An arginine on a short helix gives this target site its most distinctive handle: a long, positively charged side chain at the rim of a largely greasy patch. It belongs to the sulfur carrier protein ThiS from a Verrucomicrobiota bacterium, a small protein that carries sulfur for making the thiazole part of thiamin. The binder is a nanobody, a single antibody domain that grips mainly through three loops, CDR1, CDR2 and CDR3. Both chains are numbered sequentially from their first residue.

Target, ThiS: MTARINGESRTVPDGSTIANLLASFDLPAKNVLVEHNGEPVARDNFSHQTIREDDRIEIISMVAGG
Starting nanobody: QVQLVESGGGLVQAGGSLRLSCAASGFTSNNYVLWWYRQAPGKEREWVAAILVLINKIWYADSVKGRFTISRDNAKNTVYLQMNSLKPEDTAVYYCNVELPTSGGVITDYWGQGTQVTVSA

In silico complex, binder last:
């Protein structure tokens, strides 16, 4: 299936969760904030929140002091 | 030591208003996310509003959009949740949660003890 991730269209395996997506980018869940279709994803829900066709996902890195 | 203290809960009738406060201490960065969660008896805890403070980006859960508003007072390091048009289904313990990045980009989260909101029919 296809989703828009940080403004770019990408192929994502069917049934992928937010946690699966982050792992595919080598992004530790503890380092990012995720917005899914305009809503923030609570960190406890990364492993349950599924991605669907044409979803919009924004991954925001948070760093201390720049 | 990071500490979060919620206040402003209470008993109100349906249609009423309350303002919750989350007073934060023990850090000076504005690069954090503050979440308001609630947990009703017999239910899982759910988020209702969130703010990424650095860029003032605010989210609301669909169940509270148009009724709840986040604001903050930078001088007091306090984030508020104004709750209007309250309904009995808003009855819950409300918690604030801060997600604060530390050195190396690791996010550490902190929780307040909660404040009870009860909305009578």
């Amino acid at each position: 299936m296809t989703a828009r991730i940080n403004g770019e269209s990408r192929t994502v395996p069917d049934g992928s969760t937010i946690a699966n997506l982050l792992a595919s980018f080598d992004l530790p869940a503890k380092n990012v904030l995720v917005e899914h279709n305009g809503e923030p994803v609570a960190r406890d829900n990364f492993s349950h929140q599924t991605i669907r066709e044409d979803d919009r996902i924004e991954i925001i890195s948070m760093v201390a002091g720049g | 030591q990071v500490q979060l203290v919620e206040s402003g809960g209470g008993l109100v009738q349906a249609g009423g208003s309350l303002r919750l406060s989350c007073a934060a201490s023990g850090f000076t960065s504005n690069n954090y996310v503050l979440w308001w969660y609630r947990q009703a008896p017999g239910k899982e805890r759910e988020w209702v509003a969130a703010i990424l403070v650095l860029i003032n980006k605010i989210w609301y859960a669909d169940s509270v959009k148009g009724r709840f508003t986040i604001s903050r007072d930078n001088a007091k390091n306090t984030v508020y949740l104004q709750m209007n048009s309250l309904k009995p289904e808003d009855t819950a313990v409300y918690y604030c949660n801060v997600e604060l990045p530390t050195s190396g980009g690791v996010i550490t989260d902190y929780w307040g003890q909660g404040t009870q909101v009860t909305v009578s029919a």

The arginine is R43. Near it lie the target's K30, also positive, and a greasy surface made by L33, P40, V41, A42, I60, M62, V63 and A64, with two acids, E35 and E39, on another side. In the starting model, binder E99 forms a salt bridge with R43, K57 forms another with E35, and W35, W47 and W59 gather around P40. Binder V33 sits against L33 and M62.

Everything here, structures and changes in binding alike, is a model's prediction; none of it has been observed in an experiment. Each round applies its mutations to the incumbent, the best-ranked design so far.

## Round 1: positions 52 and 59

The mutations are L to V at position 52 and W to K at position 59, both in CDR2. The variant is a far poorer predicted binder, and the starting design remains the incumbent. W59 had covered the target's L33, E39 and P40 and hydrogen-bonded to E35, while L52 made only light contact with L33 and M62. The variant has no reliable modelled pose, so its new contacts can't be read. Lysine could suit the nearby acids, but it lacks tryptophan's broad aromatic face, which is probably a serious loss here. The share due to L52V is unknown.

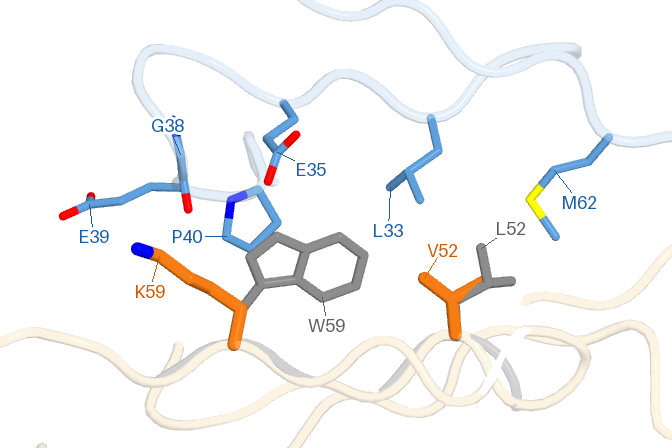
W59K and L52V laid onto the earlier design's pose, near target residues L33, E35, G38, E39, P40 and M62, with the old side chains gray, the new ones orange and the target's blue. The close-ups each come from a single predicted structure, whose polar contacts are dashed; the discussion ignores those that don't recur across predictions.

## Round 2: positions 31 and 99

Here N becomes I at position 31 in CDR1, and E becomes M at position 99 in CDR3. The pair ranks lower than the incumbent in silico and is dropped. Binder N31 had used its side chain to hydrogen-bond to the backbone of the target's V63, and E99 had held R43 by opposite charge. Neither replacement can be placed with confidence. Methionine has no charge to offer an arginine, which likely contributes, though the two mutations are not separated.

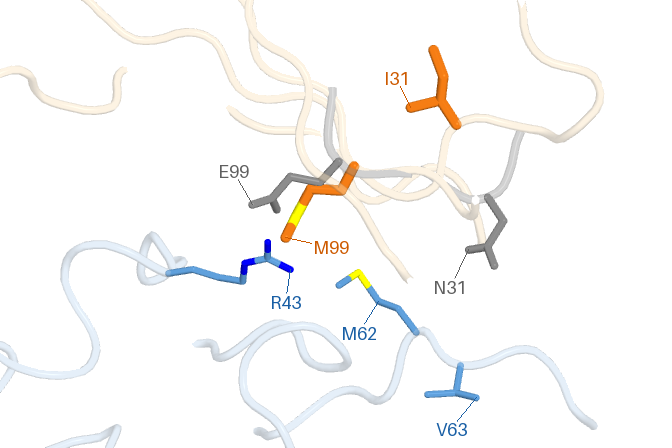
E99M and N31I, with target residues R43, M62 and V63.

## Round 3: positions 106 and 107

Two neighbors in CDR3 change: V to P at position 106 and I to P at position 107. The double mutant is a better predicted binder and becomes the incumbent. This is surprising from the contacts alone. V106 had rested on the target's K30, and I107 had touched K30, N31, R43 and M62 while pairing backbone to backbone with K30; both prolines lose steady contact. Elsewhere, E99 exchanges its salt bridge for a hydrogen bond to R43's backbone, and the backbone of L100 also bonds to R43. Proline restricts a loop's flexibility, which may favor this arrangement, but the contacts don't settle it.

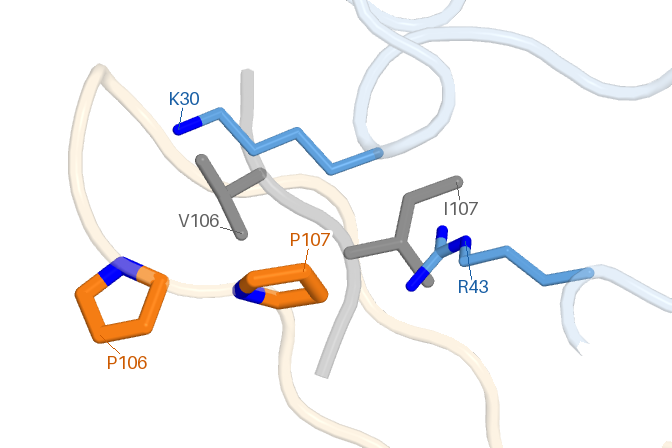
I107P and V106P, with the old binder laid onto the new pose, near target residues K30 and R43.

## Round 4: positions 59 and 104

This round takes W to L at position 59 in CDR2 and G to S at position 104 in CDR3. In silico it underperforms the incumbent by a wide margin, so neither mutation is kept. W59 had been lying against the target's L33 and P40 and hydrogen-bonding to E35; G104 only grazed K30. The model gives no dependable pose for the variant. Leucine is greasy but smaller than tryptophan and can't form the side-chain hydrogen bond to E35, a likely reason for much of the drop. G104S may also play a part.

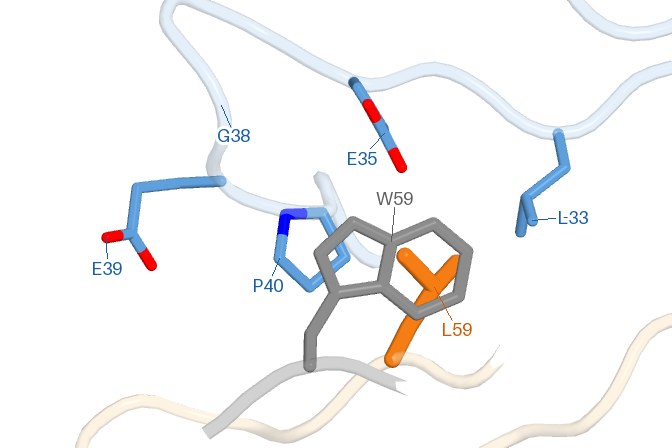
W59L, with target residues L33, E35, G38, E39 and P40.

## Round 5: positions 55 and 102

The mutations are I to R at position 55 in CDR2 and T to G at position 102 in CDR3. Together they outrank the incumbent, and both are carried forward. I55 had no lasting contact, whereas R55 lies along the target's I60. T102 had brushed K30 and N31; G102 instead pairs backbone to backbone with K30. Around them, L52 now meets L33, W59 touches E35, and T108 hydrogen-bonds to R43. The small glycine may let the loop come close enough for its backbone to bond, but the gain belongs to the pair.

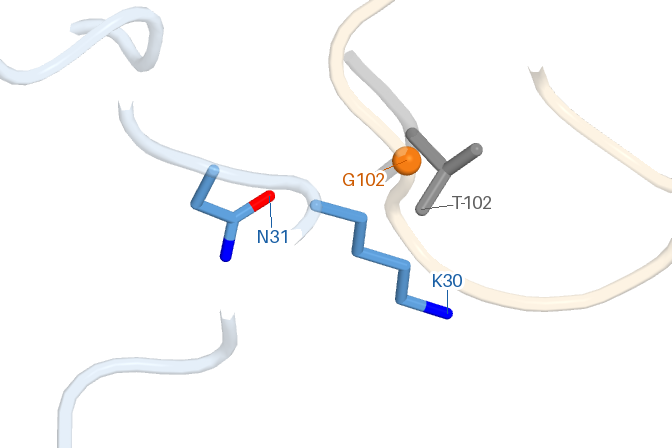
T102G, with target residues K30 and N31.

## Round 6: positions 33 and 102

V becomes R at position 33 in CDR1, and G returns to T at position 102 in CDR3. The result is a far poorer predicted binder, and the incumbent stands. V33 had nestled between the target's L33 and M62. R33 keeps L33 and reaches the backbone of V41 with a hydrogen bond, but loses M62. T102 gives up the backbone pairing with K30, and E99 loses its bond to R43's backbone. P107 gains contact with K30 and R43, evidently not enough. Placing a charge in a greasy pocket is probably costly, even with one new hydrogen bond.

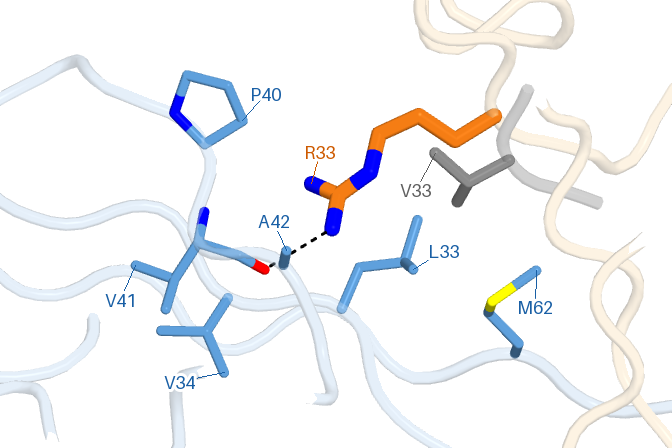
V33R, with target residues L33, V34, P40, V41, A42 and M62.

## Round 7: positions 32 and 57

Now Y changes to F at position 32 in CDR1, and K to S at position 57 in CDR2. This variant ranks below the incumbent and goes no further. Y32 and F32 both make only a light touch on the target's M62. K57 had sat loosely by E35, and S57 does not reach it. Losing a positive charge beside an acid is the likelier explanation, although Y32F can't be cleared.

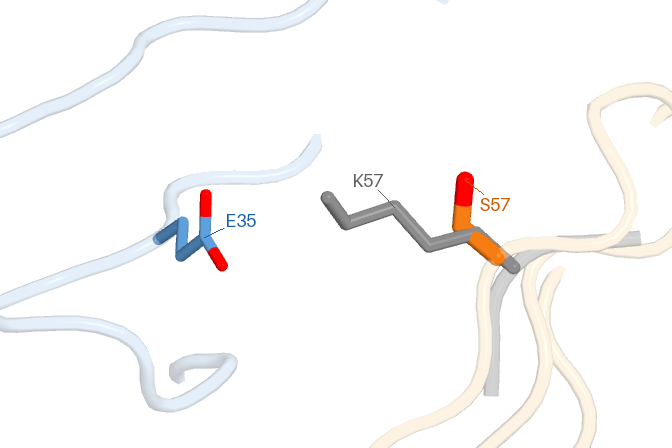
K57S, with target residue E35.

## Round 8: positions 52 and 104

L to M at position 52 in CDR2 is paired with G to A at position 104 in CDR3. The predicted ranking is essentially level, so the incumbent is kept. L52 had leaned on the target's L33; M52 shifts to I60 and M62. G104's light contact with K30 disappears in A104. One greasy, flexible side chain seems able to stand in for another at position 52.

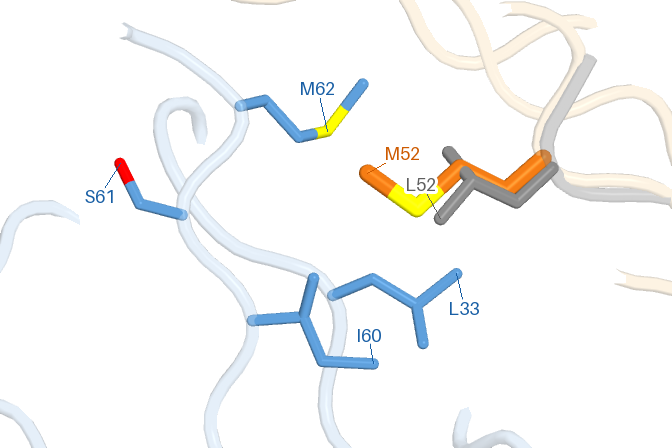
L52M, with target residues L33, I60, S61 and M62.

## Round 9: positions 31 and 104

The mutations are N to S at position 31 in CDR1 and G to E at position 104 in CDR3. The pair outperforms the incumbent in silico and replaces it. Binder N31 had hydrogen-bonded through its side chain to the backbone of the target's M62, while S31 only skims M62, V63 and A64. E104 makes no stable contact. Nearby, L54 gains V63 and A64, and P101 gains V63, though T108 loses R43. E104's negative charge may suit this positive side of the target from a distance, but the contacts don't show that directly.

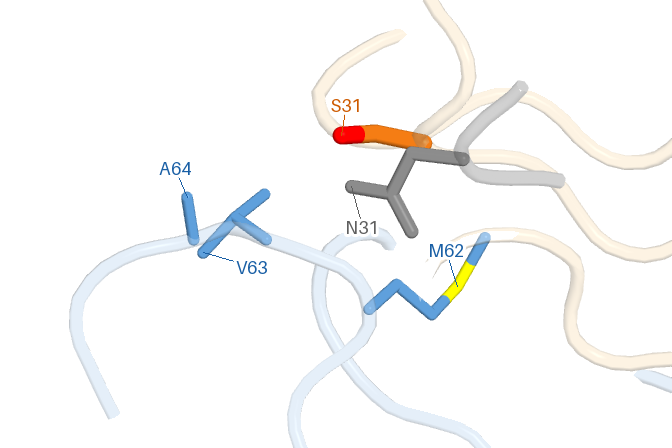
N31S, with target residues M62, V63 and A64.

## Round 10: positions 52 and 99

L goes to I at position 52 in CDR2, and E to Y at position 99 in CDR3. The variant is a poorer predicted binder than the incumbent, which remains. I52 keeps the target's L33 and M62 and adds I60. Y99 is busy too: it touches K30, R43 and M62 and hydrogen-bonds to R43 and to K30's backbone. Yet the backbone bond from L100 to R43 vanishes, as does G102's backbone pairing with K30. More contact doesn't make up the difference, perhaps because tyrosine lacks glutamate's negative charge.

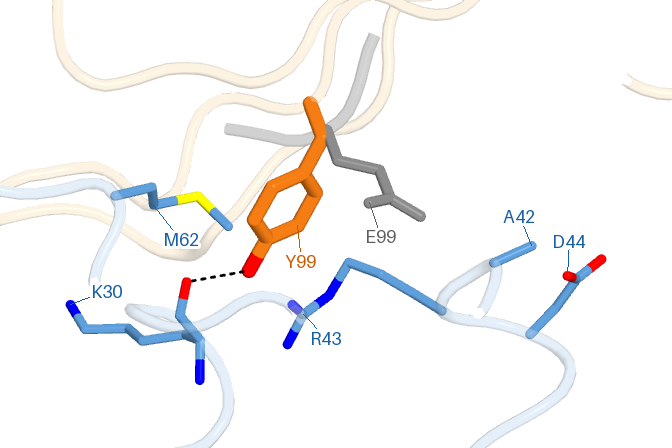
E99Y, with target residues K30, A42, R43, D44 and M62.

## Round 11: positions 31 and 100

This time S becomes Q at position 31 in CDR1, and L becomes F at position 100 in CDR3. The predicted ranking hardly moves, and the incumbent is retained. Q31 reaches further than S31, resting on the target's V63 and hydrogen-bonding to A64's backbone. F100 keeps the same backbone bond to R43 that L100 made. Since that bond comes from the backbone, it can plausibly survive a change of side chain.

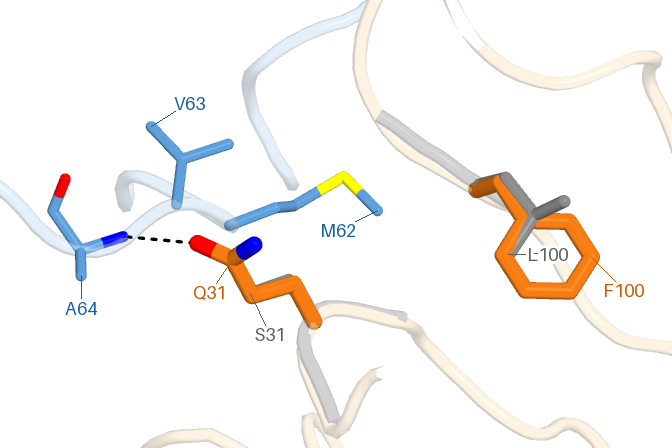
S31Q and L100F, with target residues M62, V63 and A64.

## Round 12: positions 32 and 100

Y to N at position 32 in CDR1 joins L to F at position 100 in CDR3. The combination ranks lower than the incumbent and is set aside. F100 again keeps the backbone bond to the target's R43, and N32 touches M62 as lightly as Y32 did. Because L100F was nearly neutral in the previous round, suspicion falls on Y32N. The loss of an aromatic ring may matter, though the contacts don't show how.

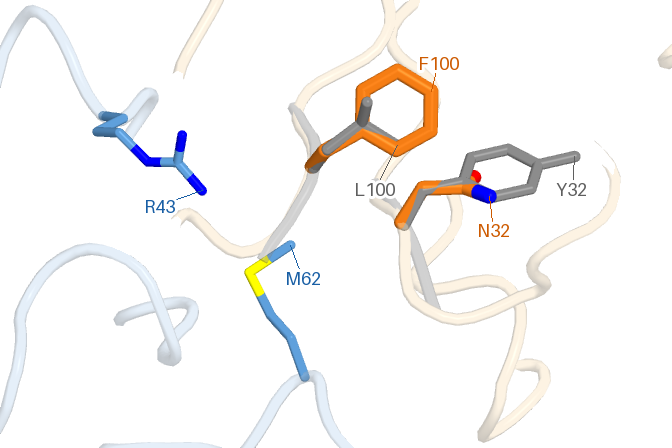
L100F and Y32N, with target residues R43 and M62.

## Round 13: positions 100 and 102

Both mutations fall in CDR3: L to D at position 100 and G to F at position 102. The double mutant underperforms the incumbent in silico and is not adopted. D100 hovers near the target's R43 without the backbone bond L100 had made. F102 finds V63, but G102's backbone bonds to K30 and N31 are gone, and L52 loses L33. Aspartate's charge should suit arginine, so the broken backbone bonds are the more likely problem.

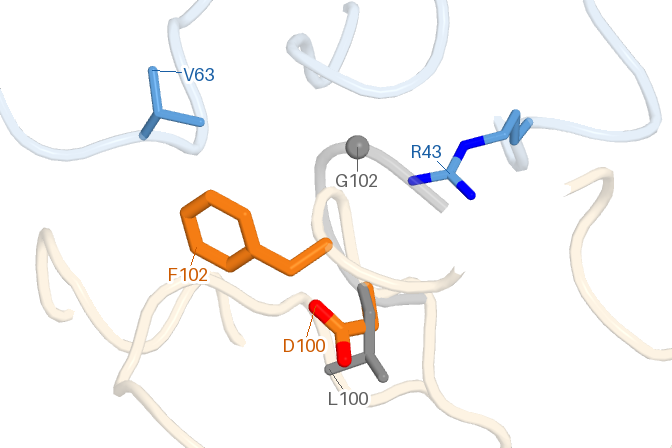
G102F and L100D, with the old binder laid onto the new pose, near target residues R43 and V63.

## Round 14: positions 32 and 100

The mutations are Y to T at position 32 in CDR1 and L to Y at position 100 in CDR3. Once more the variant is a poorer predicted binder, and the incumbent holds. Y100 preserves the backbone bond to the target's R43, while T32, like Y32, only grazes M62. The listed contacts barely change, so they don't explain the drop; losing the ring at position 32 is one possibility.

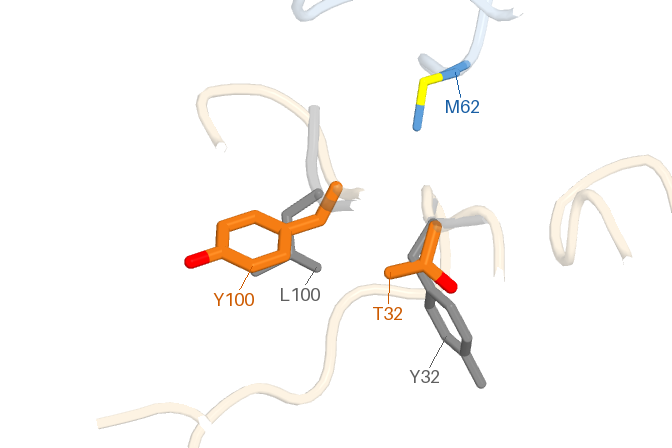
L100Y and Y32T, with target residue M62.

## Round 15: positions 33 and 55

V to M at position 33 in CDR1 comes with R to N at position 55 in CDR2. The pair ranks below the incumbent and is discarded. M33 keeps the target's L33 but swaps M62 for P40. R55 had lain on I60 and hydrogen-bonded to S61's backbone; N55 does neither. L54 also loses V63 and A64, while K57 gains a salt bridge with E35. Asparagine is shorter than arginine and probably can't span the gap.

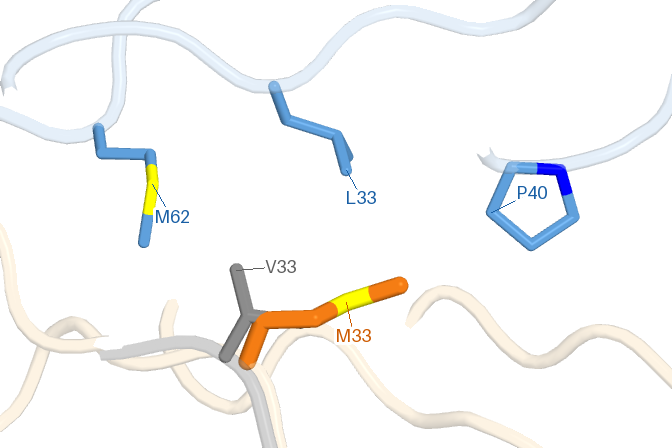
V33M, with target residues L33, P40 and M62.

## Round 16: positions 54 and 109

L becomes I at position 54 in CDR2, and D becomes S at position 109 in CDR3. The variant is a better predicted binder and takes over as the incumbent. The mutated residues themselves say little: I54 keeps the target's A64 but loses V63, and position 109 has no lasting contact before or after. Elsewhere, K57 bridges to E35, E99 to R43, and S31 meets V63, while E99 and L100 lose their bonds involving R43's backbone. The two salt bridges may outweigh those losses, but how the mutations bring them about is unclear.

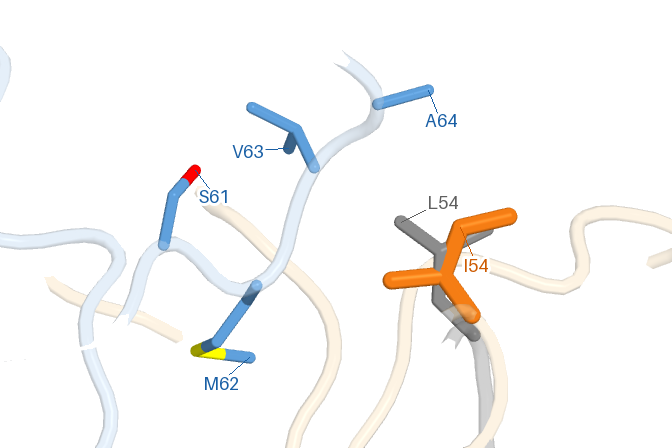
L54I, with target residues S61, M62, V63 and A64.

## Round 17: positions 33 and 35

Two CDR1 residues change: V to I at position 33 and W to M at position 35. This design is a far poorer predicted binder, so the incumbent stays. I33 keeps the target's L33 and trades M62 for P40. W35 had covered P40, V41 and A42; M35 only brushes A42. E99 and G102 gain backbone-directed bonds to R43 and K30, without rescuing the ranking. Losing tryptophan's large aromatic surface is the likeliest cause, with V33I a possible contributor.

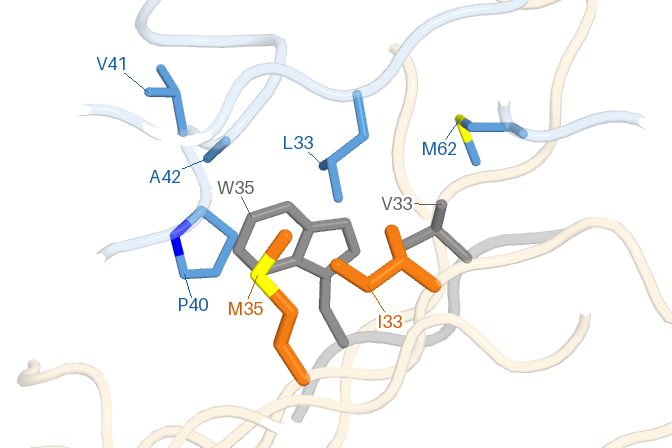
V33I and W35M, with target residues L33, P40, V41, A42 and M62.

## Round 18: positions 33 and 54

V to R at position 33 in CDR1 is combined with I back to L at position 54 in CDR2. The variant ranks far lower than the incumbent and is rejected. V33 had contacted the target's L33 and M62, and I54 had touched A64; neither replacement has a trustworthy pose. L54 was part of an earlier incumbent, so R33 is the stronger suspect, again probably because a charge fits this greasy spot badly.

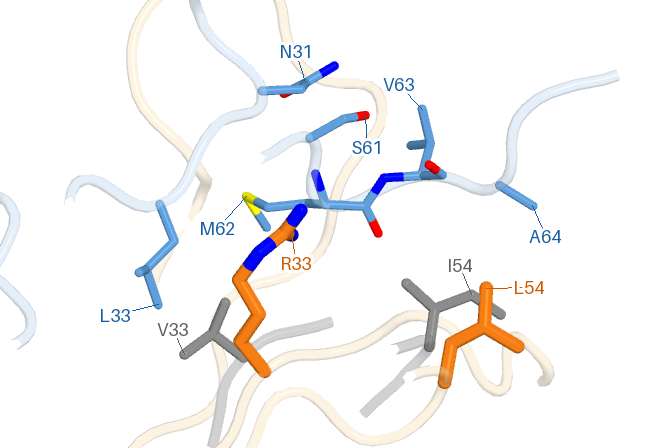
V33R and I54L laid onto the earlier design's pose, near target residues N31, L33, S61, M62, V63 and A64.

The incumbent after round 16 is therefore the overall best, and it ranks far above the starting design in silico. It carries S31, I54, R55, G102, E104, P106, P107 and S109.

Final nanobody: QVQLVESGGGLVQAGGSLRLSCAASGFTSNSYVLWWYRQAPGKEREWVAAILVIRNKIWYADSVKGRFTISRDNAKNTVYLQMNSLKPEDTAVYYCNVELPGSEGPPTSYWGQGTQVTVSA

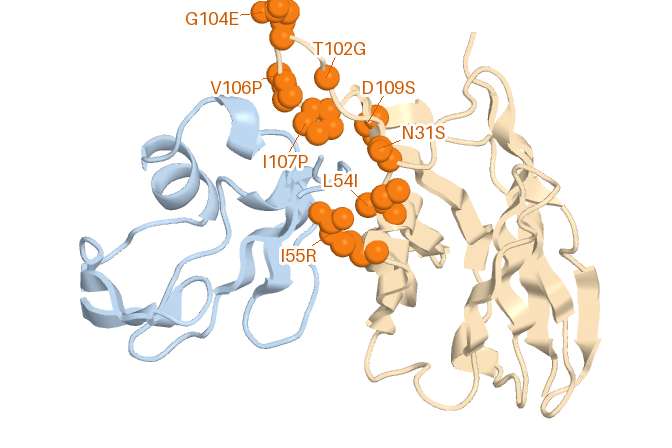
The whole final complex, with the target pale blue, the binder pale orange and the side chains that differ from the start shown as orange spheres.

## What this target wants from a binder

The predictions favor an aromatic, greasy core with charges at its edges. Keep tryptophan at position 59, where lysine and leucine each accompany a large predicted loss, and at position 35, where methionine does. They cover the target's P40 and its neighbors. Keep valine at position 33, facing L33 and M62: arginine fares very badly in two different pairings, and no substitute tried there ranks higher.

At the edges, match charge. Position 99 favors glutamate for R43, since methionine and tyrosine both come with poorer rankings. Position 57 favors lysine near E35, though its one test was shared. Arginine at position 55 is favored for reaching I60 and the backbone of S61.

In CDR3, the predictions favor glycine at position 102 and prolines at 106 and 107, though the prolines were only tested together. Position 100 accepts phenylalanine, apparently because its backbone makes the contact. Keep tyrosine at position 32, as all three replacements sit in lower-ranked pairs. Positions 31 and 52 are more forgiving: serine and glutamine do similarly well at 31, as do leucine and methionine at 52. The benefits of E104, I54 and S109 are less certain, because each arrived with a partner and their own contacts don't explain the gain.

Above all, avoid putting charge into the greasy center, shrinking the tryptophans or removing the acid that faces R43.